# Side-chain replacements in an antibody Fv against glucose-1-phosphate thymidylyltransferase

The binder covers a surface of short strands and connecting loops on glucose-1-phosphate thymidylyltransferase from Nonlabens ulvanivorans. Leucine, methionine and isoleucine lie on the strands, while the loops carry arginine, glutamate and uncharged polar residues.

Target sequence, possibly a single domain of the enzyme: MRYRPSVVIKNSTVGPHVSIGAGTTIENSTIKNSLIQCHSVIKNATLDEAMIGNHVKYNANFNKVSIGDYTVME

Starting Fv: VH: QVQLVQSGAEVKKPGASVKVSCKASGYIFEMDIIHWVRQAPGQRLEWMGWILLDDDFTRYSQKFQDRVTITRDTSTTTAYMELSSLRSEDTAVYYCALLPGYTGSLFPDIWGQGTMVTVSS VL: DIVMTQSPDSLAVSLGERATINCKSSQSLYNSVEGKNLLAWYQQKPGQPPNLLIYWASTRASGVPDRFSGSGSGTDFTLTISSLQAEDVAVYYCHQSMIRSNTFGGGTKVEIK

Structure prediction before any mutation:
């Protein structure tokens, strides 16, 4: 498992096969088989086989219905 | 800025392997990704896989996963694509392409010059 | 496993006229986490590597002339060249990029009529 400078992980399960870019915050999330680039904020998410870019702000708690599933499956 | 320079053309016999190199020069950023894409004469572009340059984290096309290995050497900022059990239909130009980590676009925008691999008996 | 289908296969357009190229994907390319469609357009001239024109379906890459524009969402996407120039003779490819799936369309050859 590899993390870069200023990565913050709170109340989350991360791995296996995850890479997270510098400055990204992960909170209340489950993430596996995914790449998340830099300076992003991911909250309340379930990500599997996701590729997420820089400066993404995502909080699944605002929309509980299926959005995570479509994101992960797409 | 960043340039990708690939190794020279190769002629191979069926059943052999080929290893194409792709050297990145200029500024290399955290989270930079190298894609490998090939194009047979007159055919569409075909994605083979990608690798993170600083984390040996790879993904492969389902079509090629049994025959392709993508590696990197961080000391030389070079990516490699090795394709084994070559067939005549593997005759193609092989490209490496860089997705700079800072762009966030998720689409490579810097391409190597291409490497012609000819497989003939 | 996402199939990308381009139409037409080839297109002949007079100089200064509009060229329109379509791309359809077998699955939605909308990424709700980023709020973006994960589709790009590339231009490839003979003997050259591809050149990125448009990403996120409608964002023009740096240095790309504004006669190139992209539109569409979900499964249906369009590249438009508003006033075709001689240097625009090329093959154009749509491309979807996901962590384990990267597919190019079959290409559309644009020629001058």

All structures and outcomes here are model predictions, not experimental results. Numbering runs sequentially along each chain and follows no antibody scheme. Binder residues are marked heavy-chain or light-chain, and other numbered residues are the target's. Each mutant is built on and compared with the incumbent, the best design so far.

## Heavy-chain E30D and D54L

Heavy-chain Glu30 in CDR-H1 and heavy-chain Asp54 in CDR-H2 form salt bridges with target Arg4, and the aspartate's backbone hydrogen-bonds to Arg2. When E30D and D54L are modeled together, the complex is destabilized, and the starting design stays. The mutant cannot be placed reliably on the target. Weaker charge pairing with Arg4 is plausible, but neither replacement is isolated.

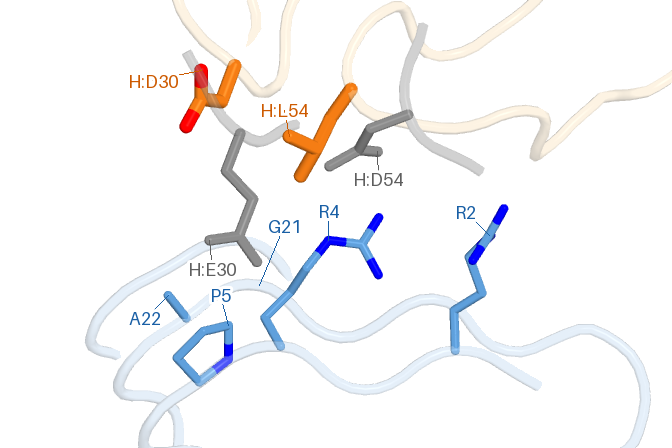
Heavy-chain E30D and D54L near target Arg2, Arg4 and Ala22, with old side chains gray, new ones orange and target residues blue. Dashes in these pictures mark polar contacts in a single prediction; the discussion ignores those that don't recur across predictions.

## Heavy-chain T103S and G104D

In CDR-H3, heavy-chain Thr103 grazes target Asn54, and heavy-chain Gly104 brushes Gln37, Gly53 and Asn54. Assessed with T103S and G104D, the binder is predicted to outperform the incumbent, and both replacements carry forward.

The serine's backbone now hydrogen-bonds to Asn54, while heavy-chain Tyr102 gives up its bond to that residue. The aspartate finds no lasting partner. The pair may settle the loop differently, though neither can take sole credit.

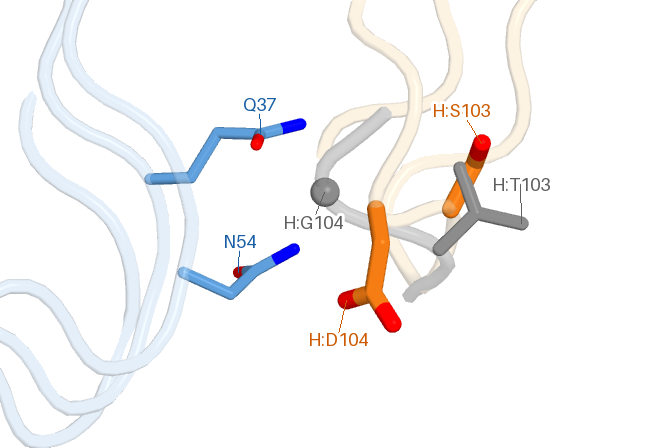
Heavy-chain T103S and G104D beside target Gln37 and Asn54.

## Heavy-chain G101A

Heavy-chain Gly101 in CDR-H3 hydrogen-bonds through its backbone to target Gln37 and Asn54. In the G101A mutant, predicted recognition of the target is poorer, so glycine stays. Alanine keeps the Asn54 bond but loses the one to Gln37. Even a methyl group may crowd this spot or restrict the backbone.

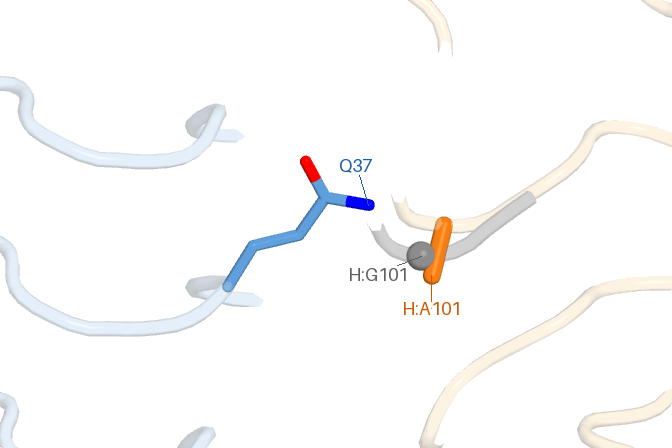
Heavy-chain G101A beside target Gln37.

## Heavy-chain G101A and S103A

The backbones of heavy-chain Gly101 and Ser103 bond to target Asn54, and the glycine also reaches Gln37. If you make G101A and S103A together, predicted binding goes down, and the pair is dropped. The Gln37 bond disappears again, heavy-chain Ala103 only skims Asn54, and heavy-chain Glu30 loses a hydrogen bond to the Ala22 backbone. Since G101A is unfavorable alone, the share due to S103A is unclear.

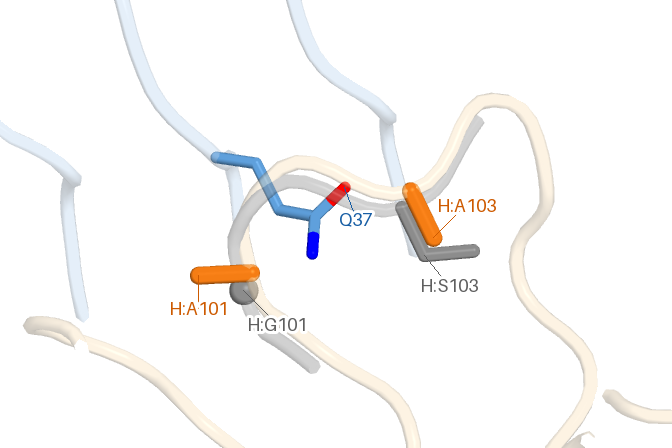
Heavy-chain G101A and S103A near target Gln37.

## Heavy-chain D54S and light-chain R100D

Heavy-chain Asp54 pairs with target Arg4, while light-chain Arg100 in CDR-L3 lies against Glu49 in a salt bridge. When D54S and R100D are modeled, the complex is destabilized, and neither is kept.

The serine hardly reaches Arg4, heavy-chain Met31 loses its packing there, and the new aspartate puts negative charge near Glu49. Lost attraction and added repulsion could each contribute.

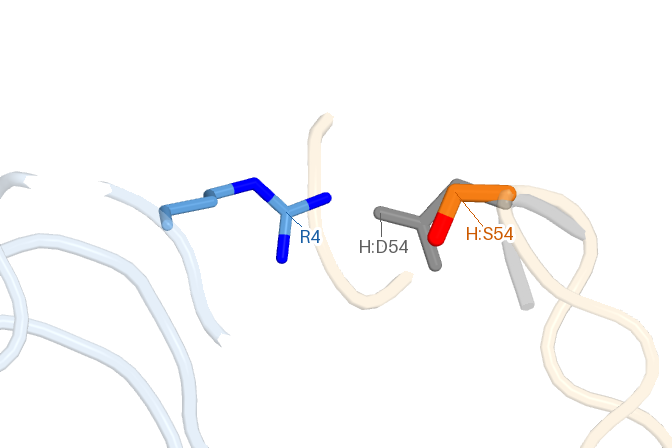
Heavy-chain D54S beside target Arg4.

## Heavy-chain F57L and G101P

Heavy-chain Phe57 in CDR-H2 rests on target His17, Val18, Ser19 and Leu35, and heavy-chain Gly101 bonds to Gln37 and Asn54. Assessed with F57L and G101P, the binder is predicted to fall far below the incumbent, which stays. No dependable bound arrangement emerges. Proline constrains the backbone and lacks an amide hydrogen, while leucine offers less surface than phenylalanine, so either could be responsible.

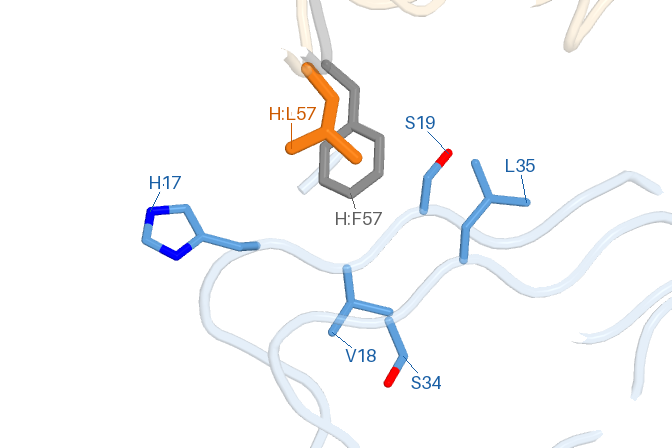
Heavy-chain F57L near target His17, Val18, Ser19 and Leu35.

## Light-chain E34M

Light-chain Glu34 in CDR-L1 hydrogen-bonds to the backbone of target Gly53. In the E34M mutant, predicted recognition is better, making it the new incumbent. Methionine gives up the hydrogen bond and lies against Ile52 and Gly53. A flexible, nonpolar chain probably suits this patch better than a carboxylate, which is costly to strip of water.

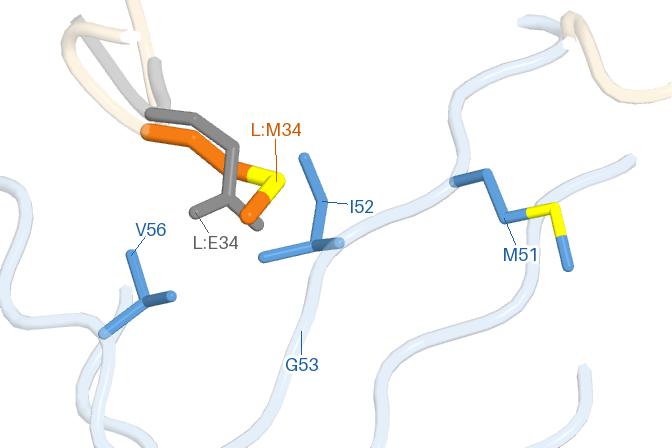
Light-chain E34M near target Met51, Ile52, Gly53 and Val56.

## Light-chain M34F and M98L

Light-chain Met34 covers target Ile52 and Gly53, whereas light-chain Met98 in CDR-L3 has no persistent contact. If you make M34F and M98L, expected binding goes down, so both methionines stay. Phenylalanine meets Gly53 and Val56 but leaves Ile52, and leucine just brushes Met51. The ring is the likelier cause because it alters existing packing, but this mutant cannot separate the two.

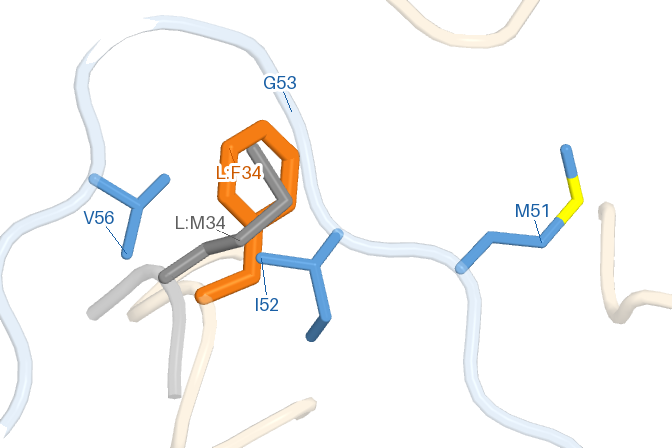
Light-chain M34F near target Met51, Ile52, Gly53 and Val56.

## Light-chain M98L alone

Light-chain Met98 has no regular partner on the target. When M98L is modeled alone, the complex is essentially unaffected, and the incumbent stands. Leucine makes only glancing contact with Met51, which points to M34F as the source of the preceding loss.

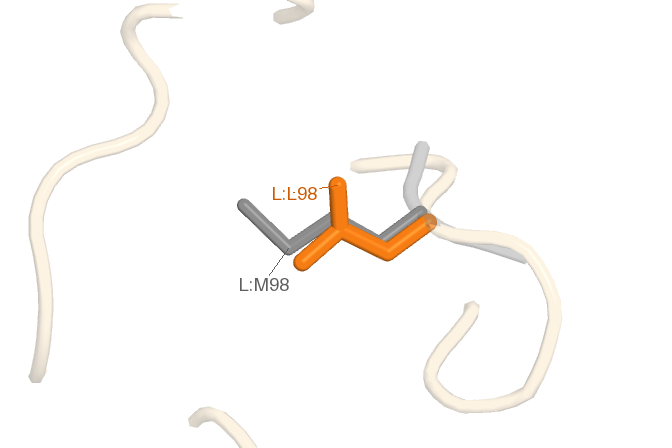
Light-chain M98L, with no target residue close enough to draw.

## Light-chain M34F alone

Light-chain Met34 sits against target Ile52 and Gly53. Assessed with M34F alone, the binder is predicted to underperform the incumbent by a wide margin, and methionine stays.

The ring contacts Met51, Ile52, Gly53 and Val56, so broader contact need not mean a better fit. A rigid aromatic group may strain a site to which methionine can adapt. The contacts do not explain why the loss is larger without M98L.

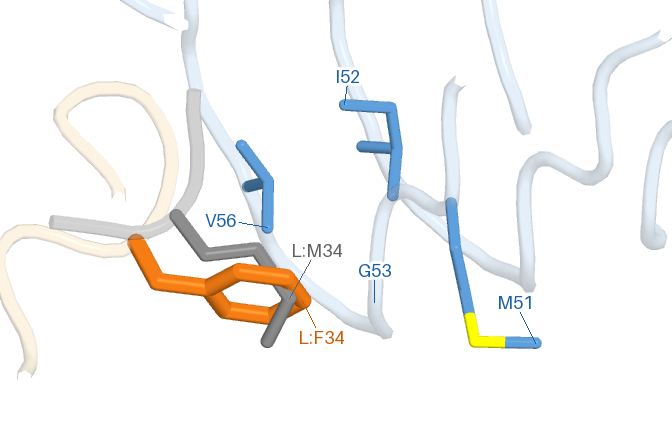
Light-chain M34F among target Met51, Ile52, Gly53 and Val56.

## Heavy-chain F107A

Heavy-chain Phe107 in CDR-H3 makes no sustained contact with the target. In the F107A mutant, predicted recognition is intact but no better, so the replacement is not adopted. Alanine also stays clear of the target. Heavy-chain Trp50 gains packing with Met51, and heavy-chain Asp104 with Asn54, suggesting a rearrangement without net benefit.

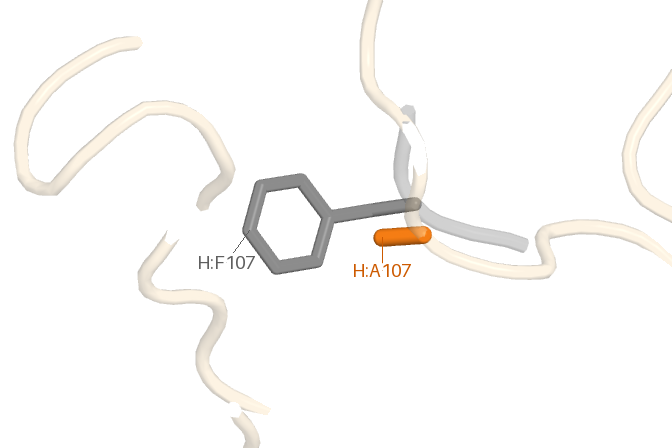
Heavy-chain F107A, with no target residue near enough to show.

## Heavy-chain F57W

In this incumbent, heavy-chain Phe57 lies across target His17, Ser19 and Leu35. If you make F57W, predicted binding stays put, and phenylalanine is retained. Tryptophan keeps those partners and adds Ser34, but heavy-chain Trp50 loses Leu35 and light-chain Ile99 loses Ser34. The larger ring seems to gain contact at its neighbors' expense.

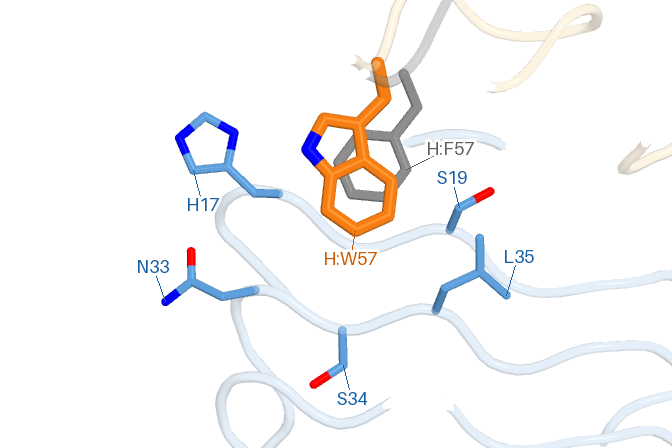
Heavy-chain F57W near target His17, Ser19, Ser34 and Leu35.

## Heavy-chain D55S and light-chain N102Q

Heavy-chain Asp55 in CDR-H2 forms a salt bridge with target Arg4, while light-chain Asn102 in CDR-L3 has no stable contact. When D55S and N102Q are modeled, the complex is destabilized, and both are discarded.

Serine only grazes Arg4, as glutamine does Met51. Light-chain Ile99 loses its packing with Ser34 and Glu49, although heavy-chain Trp50 gains Met51. The missing salt bridge is a likely cause, but it is not tested alone.

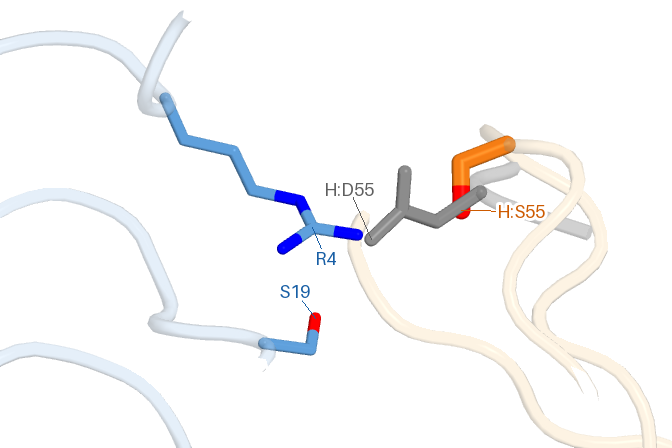
Heavy-chain D55S beside target Arg4 and Ser19.

## Light-chain R100L

Light-chain Arg100 rests against target Glu49 and pairs with its charge. Assessed with R100L, the binder is predicted to outperform the incumbent and takes its place.

Leucine nestles against Ser34, Glu49 and Met51, and its backbone hydrogen-bonds to that of Glu49, while light-chain Ile99 loses Ser34. Close packing and backbone pairing apparently outweigh the salt bridge. Unlike the aspartate tried earlier, leucine brings no repelling charge.

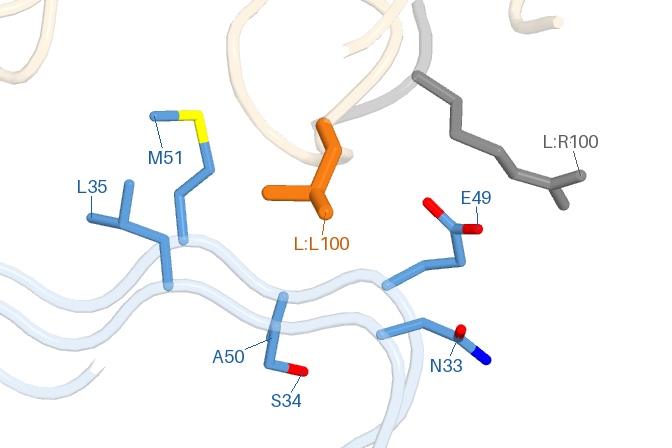
Light-chain R100L near target Ser34, Glu49 and Met51.

## Heavy-chain L106F

Heavy-chain Leu106 in CDR-H3 contacts target Met51 and Gly53. In the L106F mutant, predicted recognition is poorer, so leucine stays. Phenylalanine additionally reaches Gln37 and Ile52. Among other shifts, the backbone bond of heavy-chain Ser103 moves from Asn54 to Gln37, suggesting that the added bulk displaces the loop.

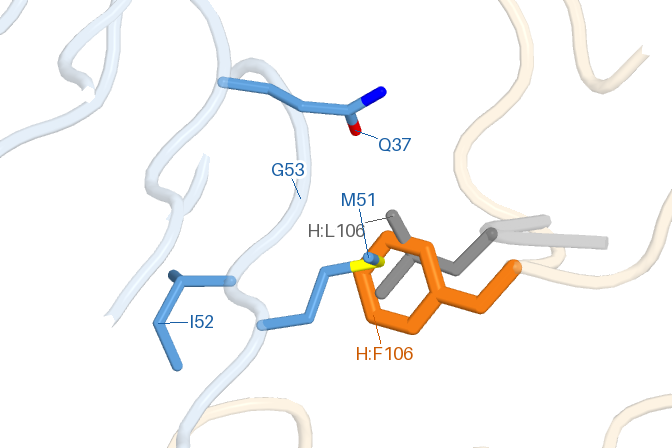
Heavy-chain L106F near target Gln37, Met51, Ile52 and Gly53.

## Light-chain M98L on the R100L background

Light-chain Met98 now lightly touches target Glu49, Ala50 and Met51. If you make M98L here, computed binding stays about level, and the incumbent is unchanged. Leucine keeps the same faint contacts, consistent with a peripheral position. Light-chain Leu100 loses its backbone bond to Glu49 without evident cost, so that bond may matter less than its packing.

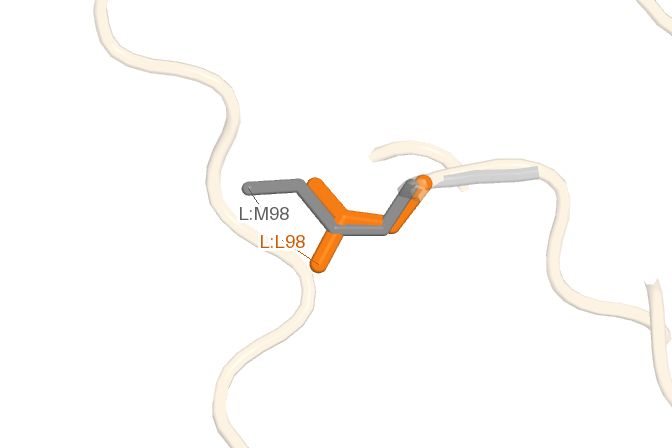
Light-chain M98L, with no target residue within drawing range.

## Heavy-chain L106K

Heavy-chain Leu106 leans on target Met51 and Gly53. When L106K is modeled, the complex is destabilized, and leucine remains. Lysine keeps Met51 and hydrogen-bonds to Gln37, but loses Gly53. Heavy-chain Ser103 again loses its Asn54 bond, and heavy-chain Phe57 trades Ser34 and Leu35 for Val18. As with phenylalanine, a longer side chain may unsettle the surrounding contacts, and partly burying a charge could add to the cost.

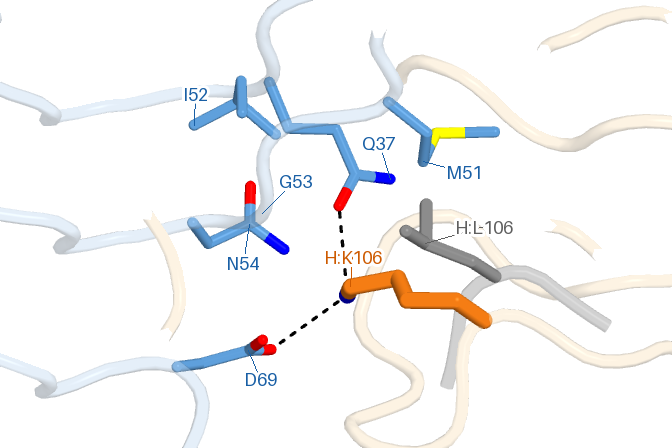
Heavy-chain L106K near target Gln37, Met51, Gly53 and Asn54.

## Heavy-chain T103S and G104D with light-chain E34M and R100L

The best design overall carries these four replacements. It is predicted to bind far better than the start, with moderate confidence in the modeled interface.

Final Fv: VH: QVQLVQSGAEVKKPGASVKVSCKASGYIFEMDIIHWVRQAPGQRLEWMGWILLDDDFTRYSQKFQDRVTITRDTSTTTAYMELSSLRSEDTAVYYCALLPGYSDSLFPDIWGQGTMVTVSS VL: DIVMTQSPDSLAVSLGERATINCKSSQSLYNSVMGKNLLAWYQQKPGQPPNLLIYWASTRASGVPDRFSGSGSGTDFTLTISSLQAEDVAVYYCHQSMILSNTFGGGTKVEIK

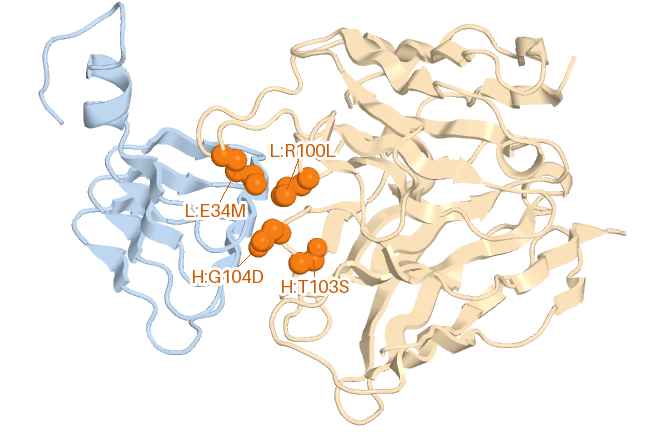
The whole final complex, with the target pale blue, the binder pale orange and side chains that differ from the start as orange spheres.

## What this target wants from a binder

Around target Arg4, the predictions favor keeping acidic heavy-chain Glu30, Asp54 and Asp55, although each is only changed alongside another replacement. Target Leu35 is covered by nonpolar heavy-chain Met31, Trp50, Leu52 and Phe57, with tryptophan about as good at the last of these.

At target Gln37 and Asn54, they favor backbone hydrogen bonds from heavy-chain Gly101 and Ser103, the serine accompanied by heavy-chain Asp104. Along target Glu49 to Gly53, they favor medium-sized, nonaromatic hydrophobic side chains: light-chain Met34, light-chain Leu100 and heavy-chain Leu106. Light-chain position 98 and heavy-chain position 107 tolerate the replacements tried.

The predictions disfavor phenylalanine at light-chain 34, phenylalanine or lysine at heavy-chain 106, and even alanine at heavy-chain 101. Less directly, they argue against removing negative charge near target Arg4 or adding it beside target Glu49.